# Reading the surface of HybE, one binder edit at a time

A tryptophan sits on a loop of HybE, a [NiFe]-hydrogenase assembly chaperone, amid a site built from strands, helices and other loops. Our 64-residue minibinder meets that site with a short strand, two helices and its own loops. All structures here are computed, and every gain, loss or tie is an estimate rather than a measurement.

The target: MIDAQADGGSDIGPAPGPTAAGDADPGARLVALWRGVAARMADLPIYNPRLDVHTTAFRRHGAWRIGVVTTPWFMNVVAVPDAVEALPPAGHEVAIELPDGVLDAIAADLDGFGRLAMASLFSPMDDFADAEATMAVGEAALEELLAPPPPPPKPAMAVAVDRRALLFGRRPEARP

The starting binder: KRWKFETQITEEQIREAFENFMEKDGLSLEEAKAEIYQIFAGQGHSKEMDKMIDKVAEEVEKEQ

Backbone model:
């Protein structure tokens, strides 16, 4: 109750947390923040006026919610941690384990949002002709990053040459 | 597999940003530098980006 001093207390923008849908999806908050930045830089040569600010849906992977954020000057993978205290300080490297590999990202403190990890897919965005193209690329990138590893191809002889099964009585296939 | 994506922002693009803020928006060098830091530093780049911004700022200062 210390907010008697102001006309609404101290809620300076949306706090993380009790967003009913969104404990899971930070995208709307990130769009709002980056649209504010975009308004300040629309006159810069690096700003691609054919584009807008948008995101993919954010998808959960372990302790991360991962999406792609697109603006007129960058496209980034953005990974929002369940626990910000697990991240190093801003500017430090973060290795994010993904289903088929590791993403090298950088911790960042985003004013009005908190600490997250980001990796630059494109910066600048001069090669994109319209926002629809950026949506397609962002979705494809997220799909690739979160795809499970493909099953290994089965060599034609994999069953016949499992030497461990022969030596130790184990077989990798068919059980009676 | 390891994905490591690198920014393609160049020193020339940073210089263009300085020129735009200073010439078109009337910002001082320090005001322009602060805006450029806000635009680029929090977007998943490393300390190398910050060094590049500082380098360009010094070059611009010398050209006054």
């Amino acid at each position: 109750m210390i907010d008697a001093q102001a006309d609404g207390g101290s809620d300076i923008g949306p706090a993380p947390g009790p967003t009913a849908a969104g404990d899971a999806d930070p995208g709307a908050r990130l769009v709002a923040l980056w649209r504010g930045v975009a308004a300040r830089m629309a006159d810069l040569p690096i700003y691609n006026p054919r584009l807008d600010v948008h995101t993919t849906a954010f998808r959960r992977h372990g302790a991360w919610r991962i999406g792609v954020v697109t603006t007129p000057w960058f496209m980034n993978v953005v990974a929002v941690p369940d626990a910000v205290e697990a991240l190093p300080p801003a500017g430090h490297e973060v290795a994010i384990e993904l289903p088929d590999g590791v993403l090298d990202a950088i911790a960042a403190d985003l004013d009005g949002f908190g600490r997250l990890a980001m990796a630059s897919l494109f910066s600048p965005m001069d090669d994109f002709a319209d926002a629809e193209a950026t949506m397609a690329v962002g979705e494809a990138a997220l799909e690739e990053l979160l795809a499970p590893p493909p099953p290994p191809p089965k060599p034609a002889m994999a069953v016949a040459v499992d030497r461990r099964a022969l030596l130790f009585g184990r077989r990798p296939e068919a059980r009676p | 597999k390891r994905w490591k994506f690198e920014t393609q922002i160049t020193e020339e693009q940073i210089r263009e940003a300085f020129e735009n803020f200073m010439e078109k928006d009337g910002l001082s060098l320090e005001e322009a530098k602060a805006e450029i830091y806000q635009i680029f530093a929090g977007q998943g780049h490393s300390k190398e980006m910050d060094k590049m911004i500082d380098k360009v700022a010094e070059e611009v200062e010398k050209e006054q």

Each variant is compared with the parent, meaning the best design so far. Edits always name binder residues.

## 1. Does Glu6Ile help the binder attach?

No, it is predicted to attach about as before. Position 6, in the loop after the binder's strand, only grazes HybE's Ser120 with either side chain. Trading a charge for a hydrophobic group probably matters little with so little to touch.

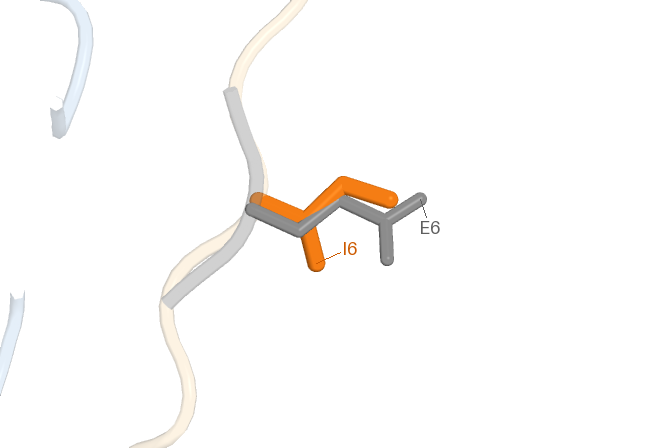
Glu6Ile, with the old side chain gray and the new one orange; target residues, blue in these close-ups, are too distant to appear here. The close-ups each come from a single predicted structure, whose polar contacts are dashed; the text follows the consensus of the predictions, so the two can differ.

## 2. Is Asn20Ser a good idea or a bad one?

Neither, really: predicted binding holds steady. Asn20, on the first helix, hydrogen-bonds to the backbone of HybE's Asp43 and rests against Asp43, Leu44 and Pro45. The shorter serine merely brushes Asp43 and Leu44, which suggests the asparagine's contacts contribute little.

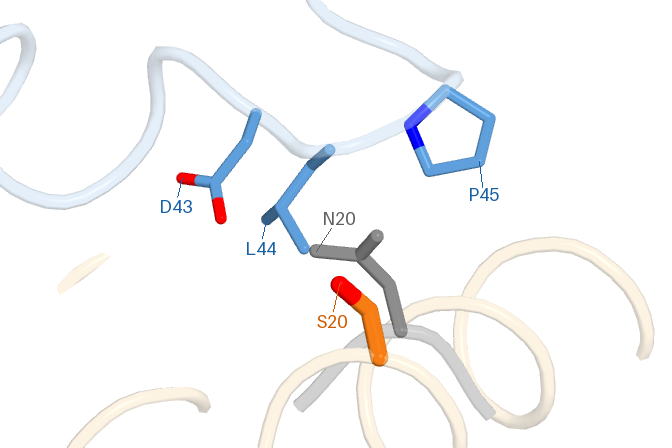
Asn20Ser beside target residues Asp43, Leu44 and Pro45.

## 3. Does Phe5Ile bind more tightly or more loosely?

In the model, it binds about as well as the parent. The binder's loop residue Phe5 lies against Leu103, Ser120 and Leu121 on HybE's strands. Isoleucine gives up Leu103 but keeps the others, so a smaller hydrophobic side chain seems adequate.

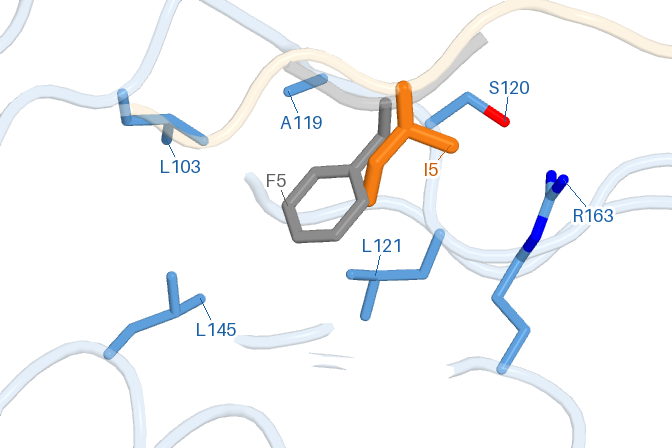
Phe5Ile near target residues Leu103, Ser120 and Leu121.

## 4. How does Lys47Gln compare with the parent?

It is predicted to bind comparably. Neither lysine nor glutamine makes a lasting target contact from this loop position beyond the second helix, so removing the charge has no obvious interaction to disturb.

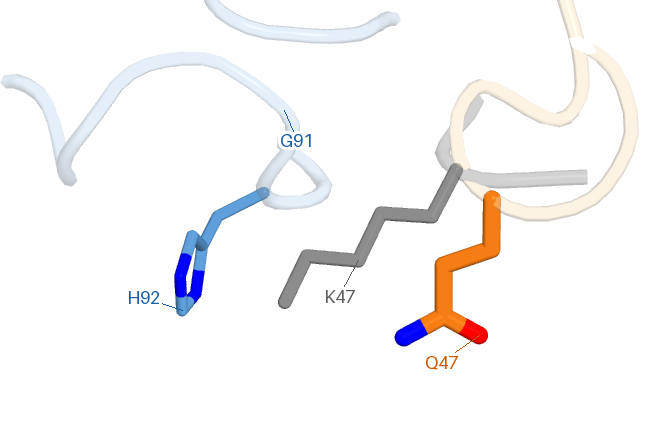
Lys47Gln near target residues Gly91 and His92.

## 5. What does Lys4Asn do to the interaction?

Nothing notable, by the calculation. Lys4, just past the binder's strand, leans on HybE's Asp104. Asparagine keeps that contact and adds a hydrogen bond to it, perhaps just enough to offset losing a positive charge beside an acid.

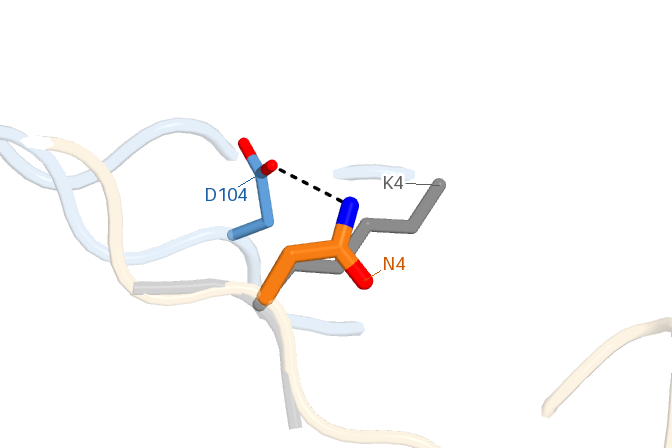
Lys4Asn beside target residue Asp104.

## 6. Will Gln8Tyr engage the target more strongly?

No, the expected strength is about the same. In the loop before the first helix, Gln8 forms a backbone-to-backbone hydrogen bond with HybE's Ser123. Tyrosine only skims that serine, and neighboring binder residue Ile9 loses its backbone bond there too. The binder's Gln43 gains a hydrogen bond to Ser123, which may compensate.

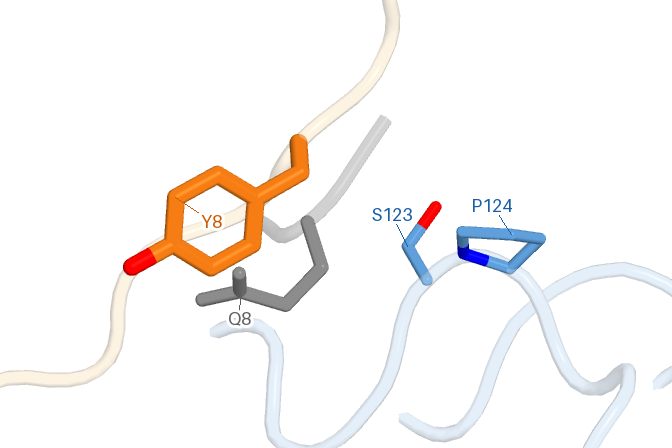
Gln8Tyr beside target residues Ser123 and Pro124.

## 7. Does Asn20Lys help the binder attach?

Yes, it is predicted to attach far better, and it becomes the parent. Lysine gives up asparagine's contact with HybE's Pro45 and its bond to the Asp43 backbone, but stays against Asp43 and Leu44. It now forms a salt bridge with Asp43 and hydrogen-bonds to the backbone of HybE's Arg40.

Asparagine and serine perform alike here, and both are short and neutral, so reach and positive charge are the likely advantage. Other contacts shift too: the binder's Ala17 meets target Leu44 as Phe21 leaves it, and binder Ile39 gains a backbone hydrogen bond with target Trp73.

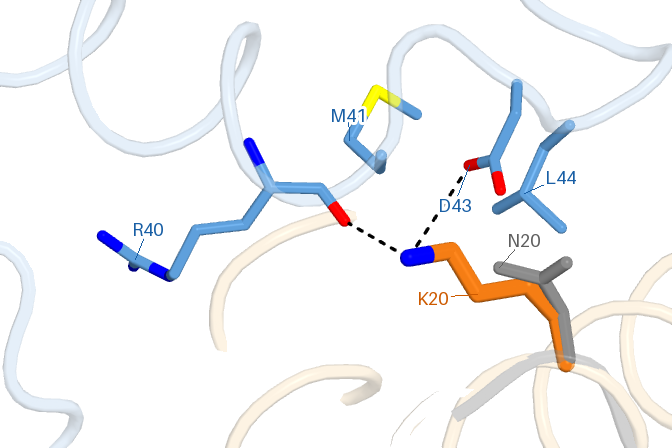
Asn20Lys with target residues Arg40, Met41, Asp43 and Leu44, the old binder laid onto the new pose.

## 8. Is Gln13His a good idea or a bad one?

A good idea: predicted affinity rises, and this edit joins Asn20Lys in the parent. Gln13, on the first helix, makes only glancing contact with HybE's Ile46 and Pro124. Histidine settles against both, and its flat ring plausibly suits these nonpolar loop residues better than a flexible amide does. The binder's Gln38 also gains a hydrogen bond to target Arg40.

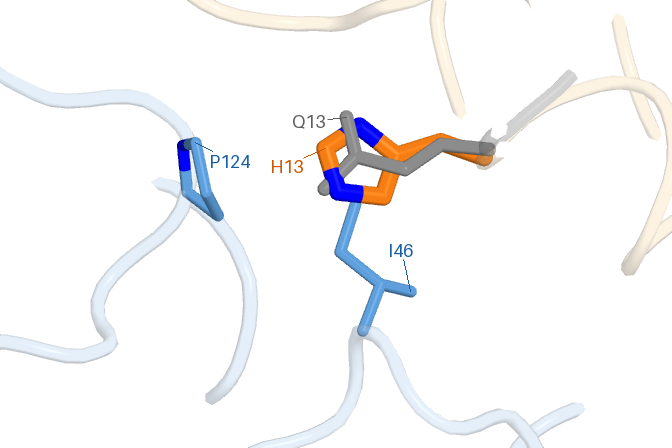
Gln13His beside target residues Ile46 and Pro124.

## 9. Does Ala17Ile bind more tightly or more loosely?

Neither; its modelled binding matches the parent's. Ala17, one helical turn along from His13, already touches HybE's Leu44, and isoleucine reaches Met41 as well. Hydrogen bonds elsewhere both form and break, so the extra hydrophobic contact may simply be cancelled out.

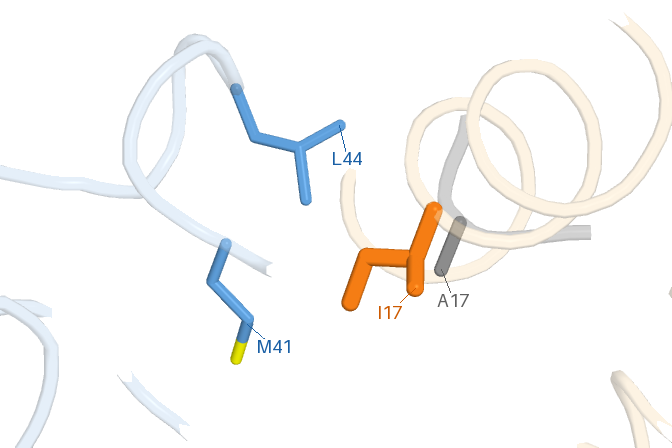
Ala17Ile beside target residues Met41 and Leu44.

## 10. How does Arg2Gln compare with the parent?

Computed binding is comparable. Arg2, on the binder's strand, lies against HybE's Asp104 and forms a salt bridge with it. Glutamine stays in contact and offers a hydrogen bond instead, so a neutral polar partner appears sufficient.

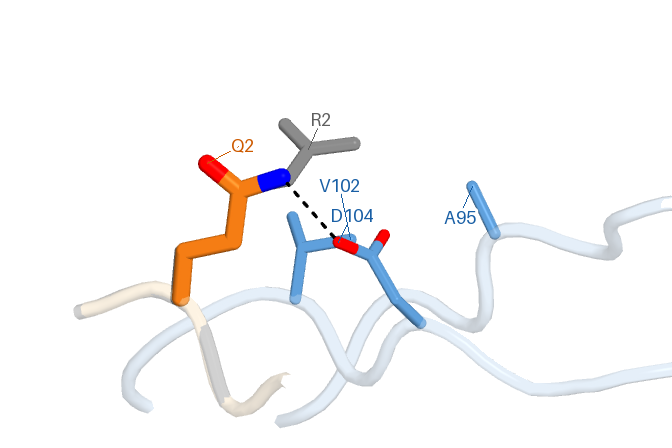
Arg2Gln near target residues Ala95, Val102 and Asp104.

## 11. What does Glu16Tyr do to the interaction?

It loosens the predicted interaction, so Glu16 stays. Both side chains rest on HybE's Pro45 from the first helix. Aromatic rings often pair well with proline, but this one finds no new partner, and the binder's distant Lys1 loses a backbone hydrogen bond to target Asp100. The local contacts do not explain the drop.

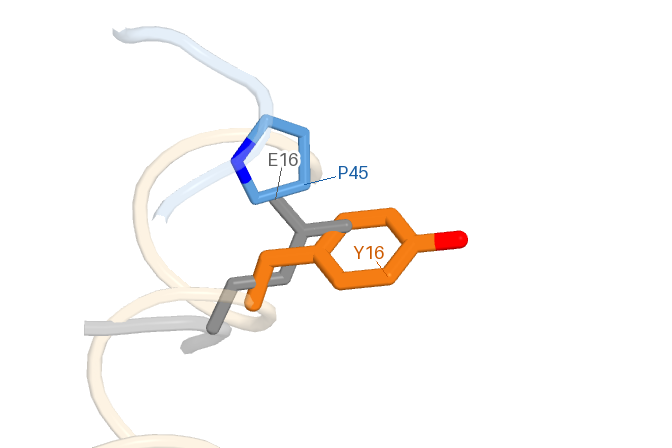
Glu16Tyr beside target residue Pro45.

## 12. Will Phe21Leu engage the target more strongly?

No, the model has it engaging less strongly, and Phe21 is kept. This first-helix residue only brushes HybE's Arg40 and Met41, while leucine makes no lasting target contact. The binder's Lys20 also loses its salt bridge to target Asp43, and Gln38 its hydrogen bond to target Arg40. The ring may therefore matter mainly by holding other side chains in place.

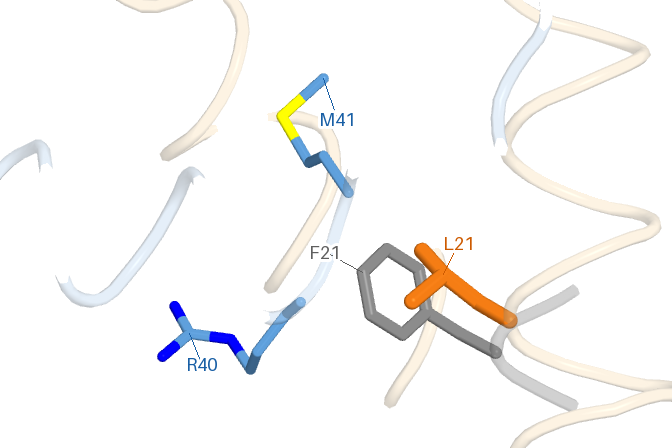
Phe21Leu near target residues Arg40 and Met41.

## 13. Does Phe5Met help the binder attach?

No, predicted attachment is about as before. Like isoleucine earlier, methionine keeps this loop in contact with HybE's Ser120 and Leu121 while letting go of Leu103. Together, these variants suggest that position 5 needs no aromatic ring.

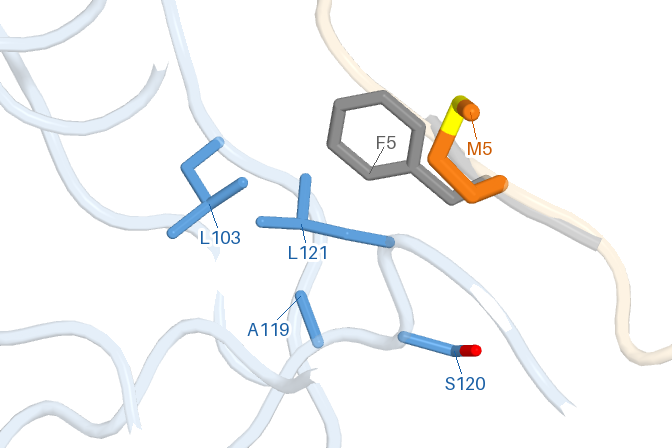
Phe5Met near target residues Leu103, Ser120 and Leu121.

## 14. Is Arg2Lys a good idea or a bad one?

Neither: computed binding holds steady. Lysine preserves the salt bridge from the binder's strand to HybE's Asp104, though it loses arginine's close packing there. As with glutamine, the exact way of meeting this acid seems unimportant.

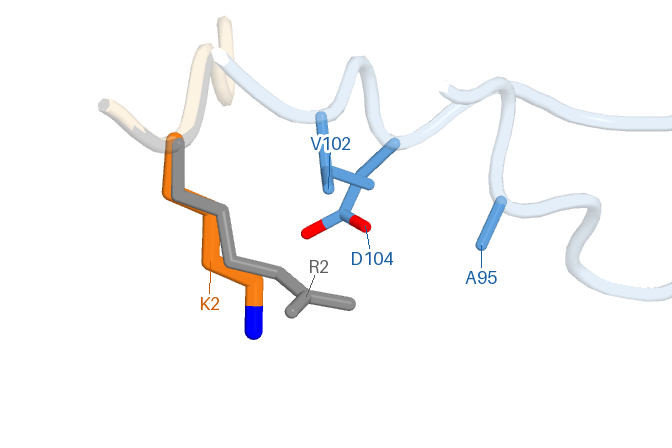
Arg2Lys near target residues Ala95, Val102 and Asp104.

## 15. Does Lys4Arg bind more tightly or more loosely?

More tightly, by prediction, and the edit is carried forward with Asn20Lys + Gln13His. Where lysine simply leans on HybE's Asp104, arginine keeps the contact and forms salt bridges with both Asp104 and Glu93. Its broad guanidinium group probably spans these acids in a way that lysine and asparagine do not. The binder's Gln43 also gains hydrogen bonds to target Asn76 and Ser120, which may contribute.

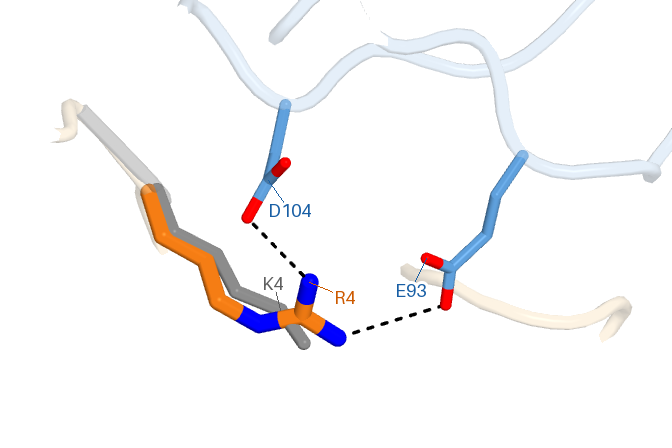
Lys4Arg with target residues Glu93 and Asp104.

## 16. How does Trp3Tyr compare with the parent?

It is expected to bind comparably, so Trp3 stays. From the binder's strand, tryptophan covers HybE's Leu98, Asp100, Gly101, Val102, Leu103 and Leu145. Tyrosine retains the leucine contacts and the backbone hydrogen bonds to Val102 and Asp104. It covers less of the Asp100 to Val102 stretch but touches and hydrogen-bonds to target Glu144, apparently an even trade.

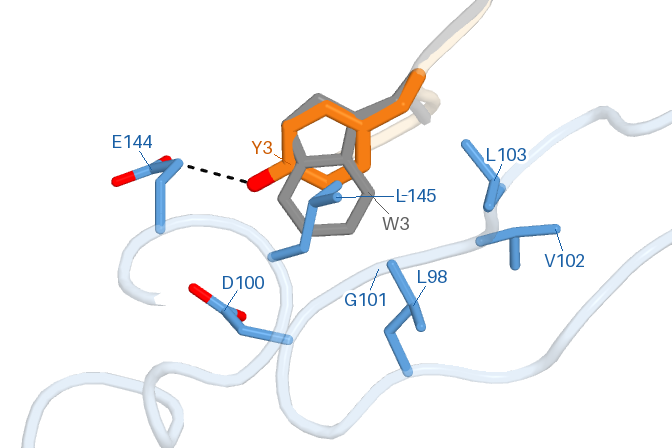
Trp3Tyr among target residues including Leu98, Leu103, Glu144 and Leu145.

## The resulting design

The best design is Lys4Arg + Gln13His + Asn20Lys. It is predicted to bind far better than the starting binder, and its modelled interface is a confident one.

Its sequence: KRWRFETQITEEHIREAFEKFMEKDGLSLEEAKAEIYQIFAGQGHSKEMDKMIDKVAEEVEKEQ

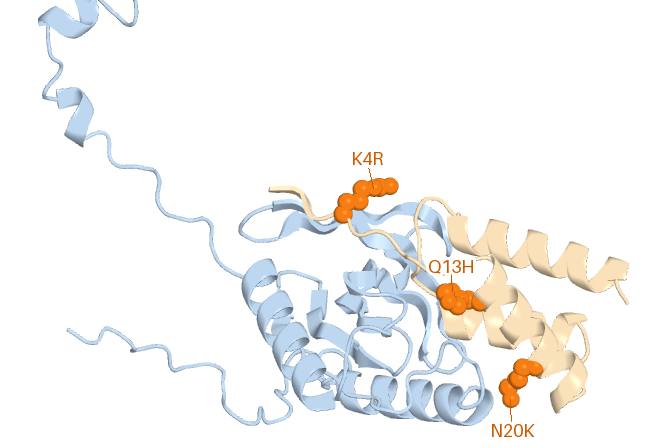
The final complex, with the target pale blue, the binder pale orange and the side chains that differ from the start as orange spheres.

## What HybE wants from a binder

The predictions favor long, positive side chains placed where they can reach the target's acids. Lysine at binder position 20, meeting HybE's Asp43 and the Arg40 backbone, brings the largest computed gain. Arginine at position 4 bridges target Glu93 and Asp104. Short, neutral residues at either position miss these gains.

They also favor histidine at position 13 against target Ile46 and Pro124. The binder's strand pairs with target Val102 and Asp104, with tryptophan or tyrosine at position 3 covering the nearby leucines. Position 5 accepts each hydrophobic residue tried, and position 2 takes arginine, lysine or glutamine. The binder's Ile9, Glu35, Ile39, Phe40 and Gln43 also line the interface, including Ile39 against HybE's Trp73, but their preferences are untested.

The models argue against tyrosine in place of the binder's Glu16, and against leucine in place of Phe21, whose light target contact may hide a supporting role. Extra bulk at positions 8 and 17 brings no predicted benefit.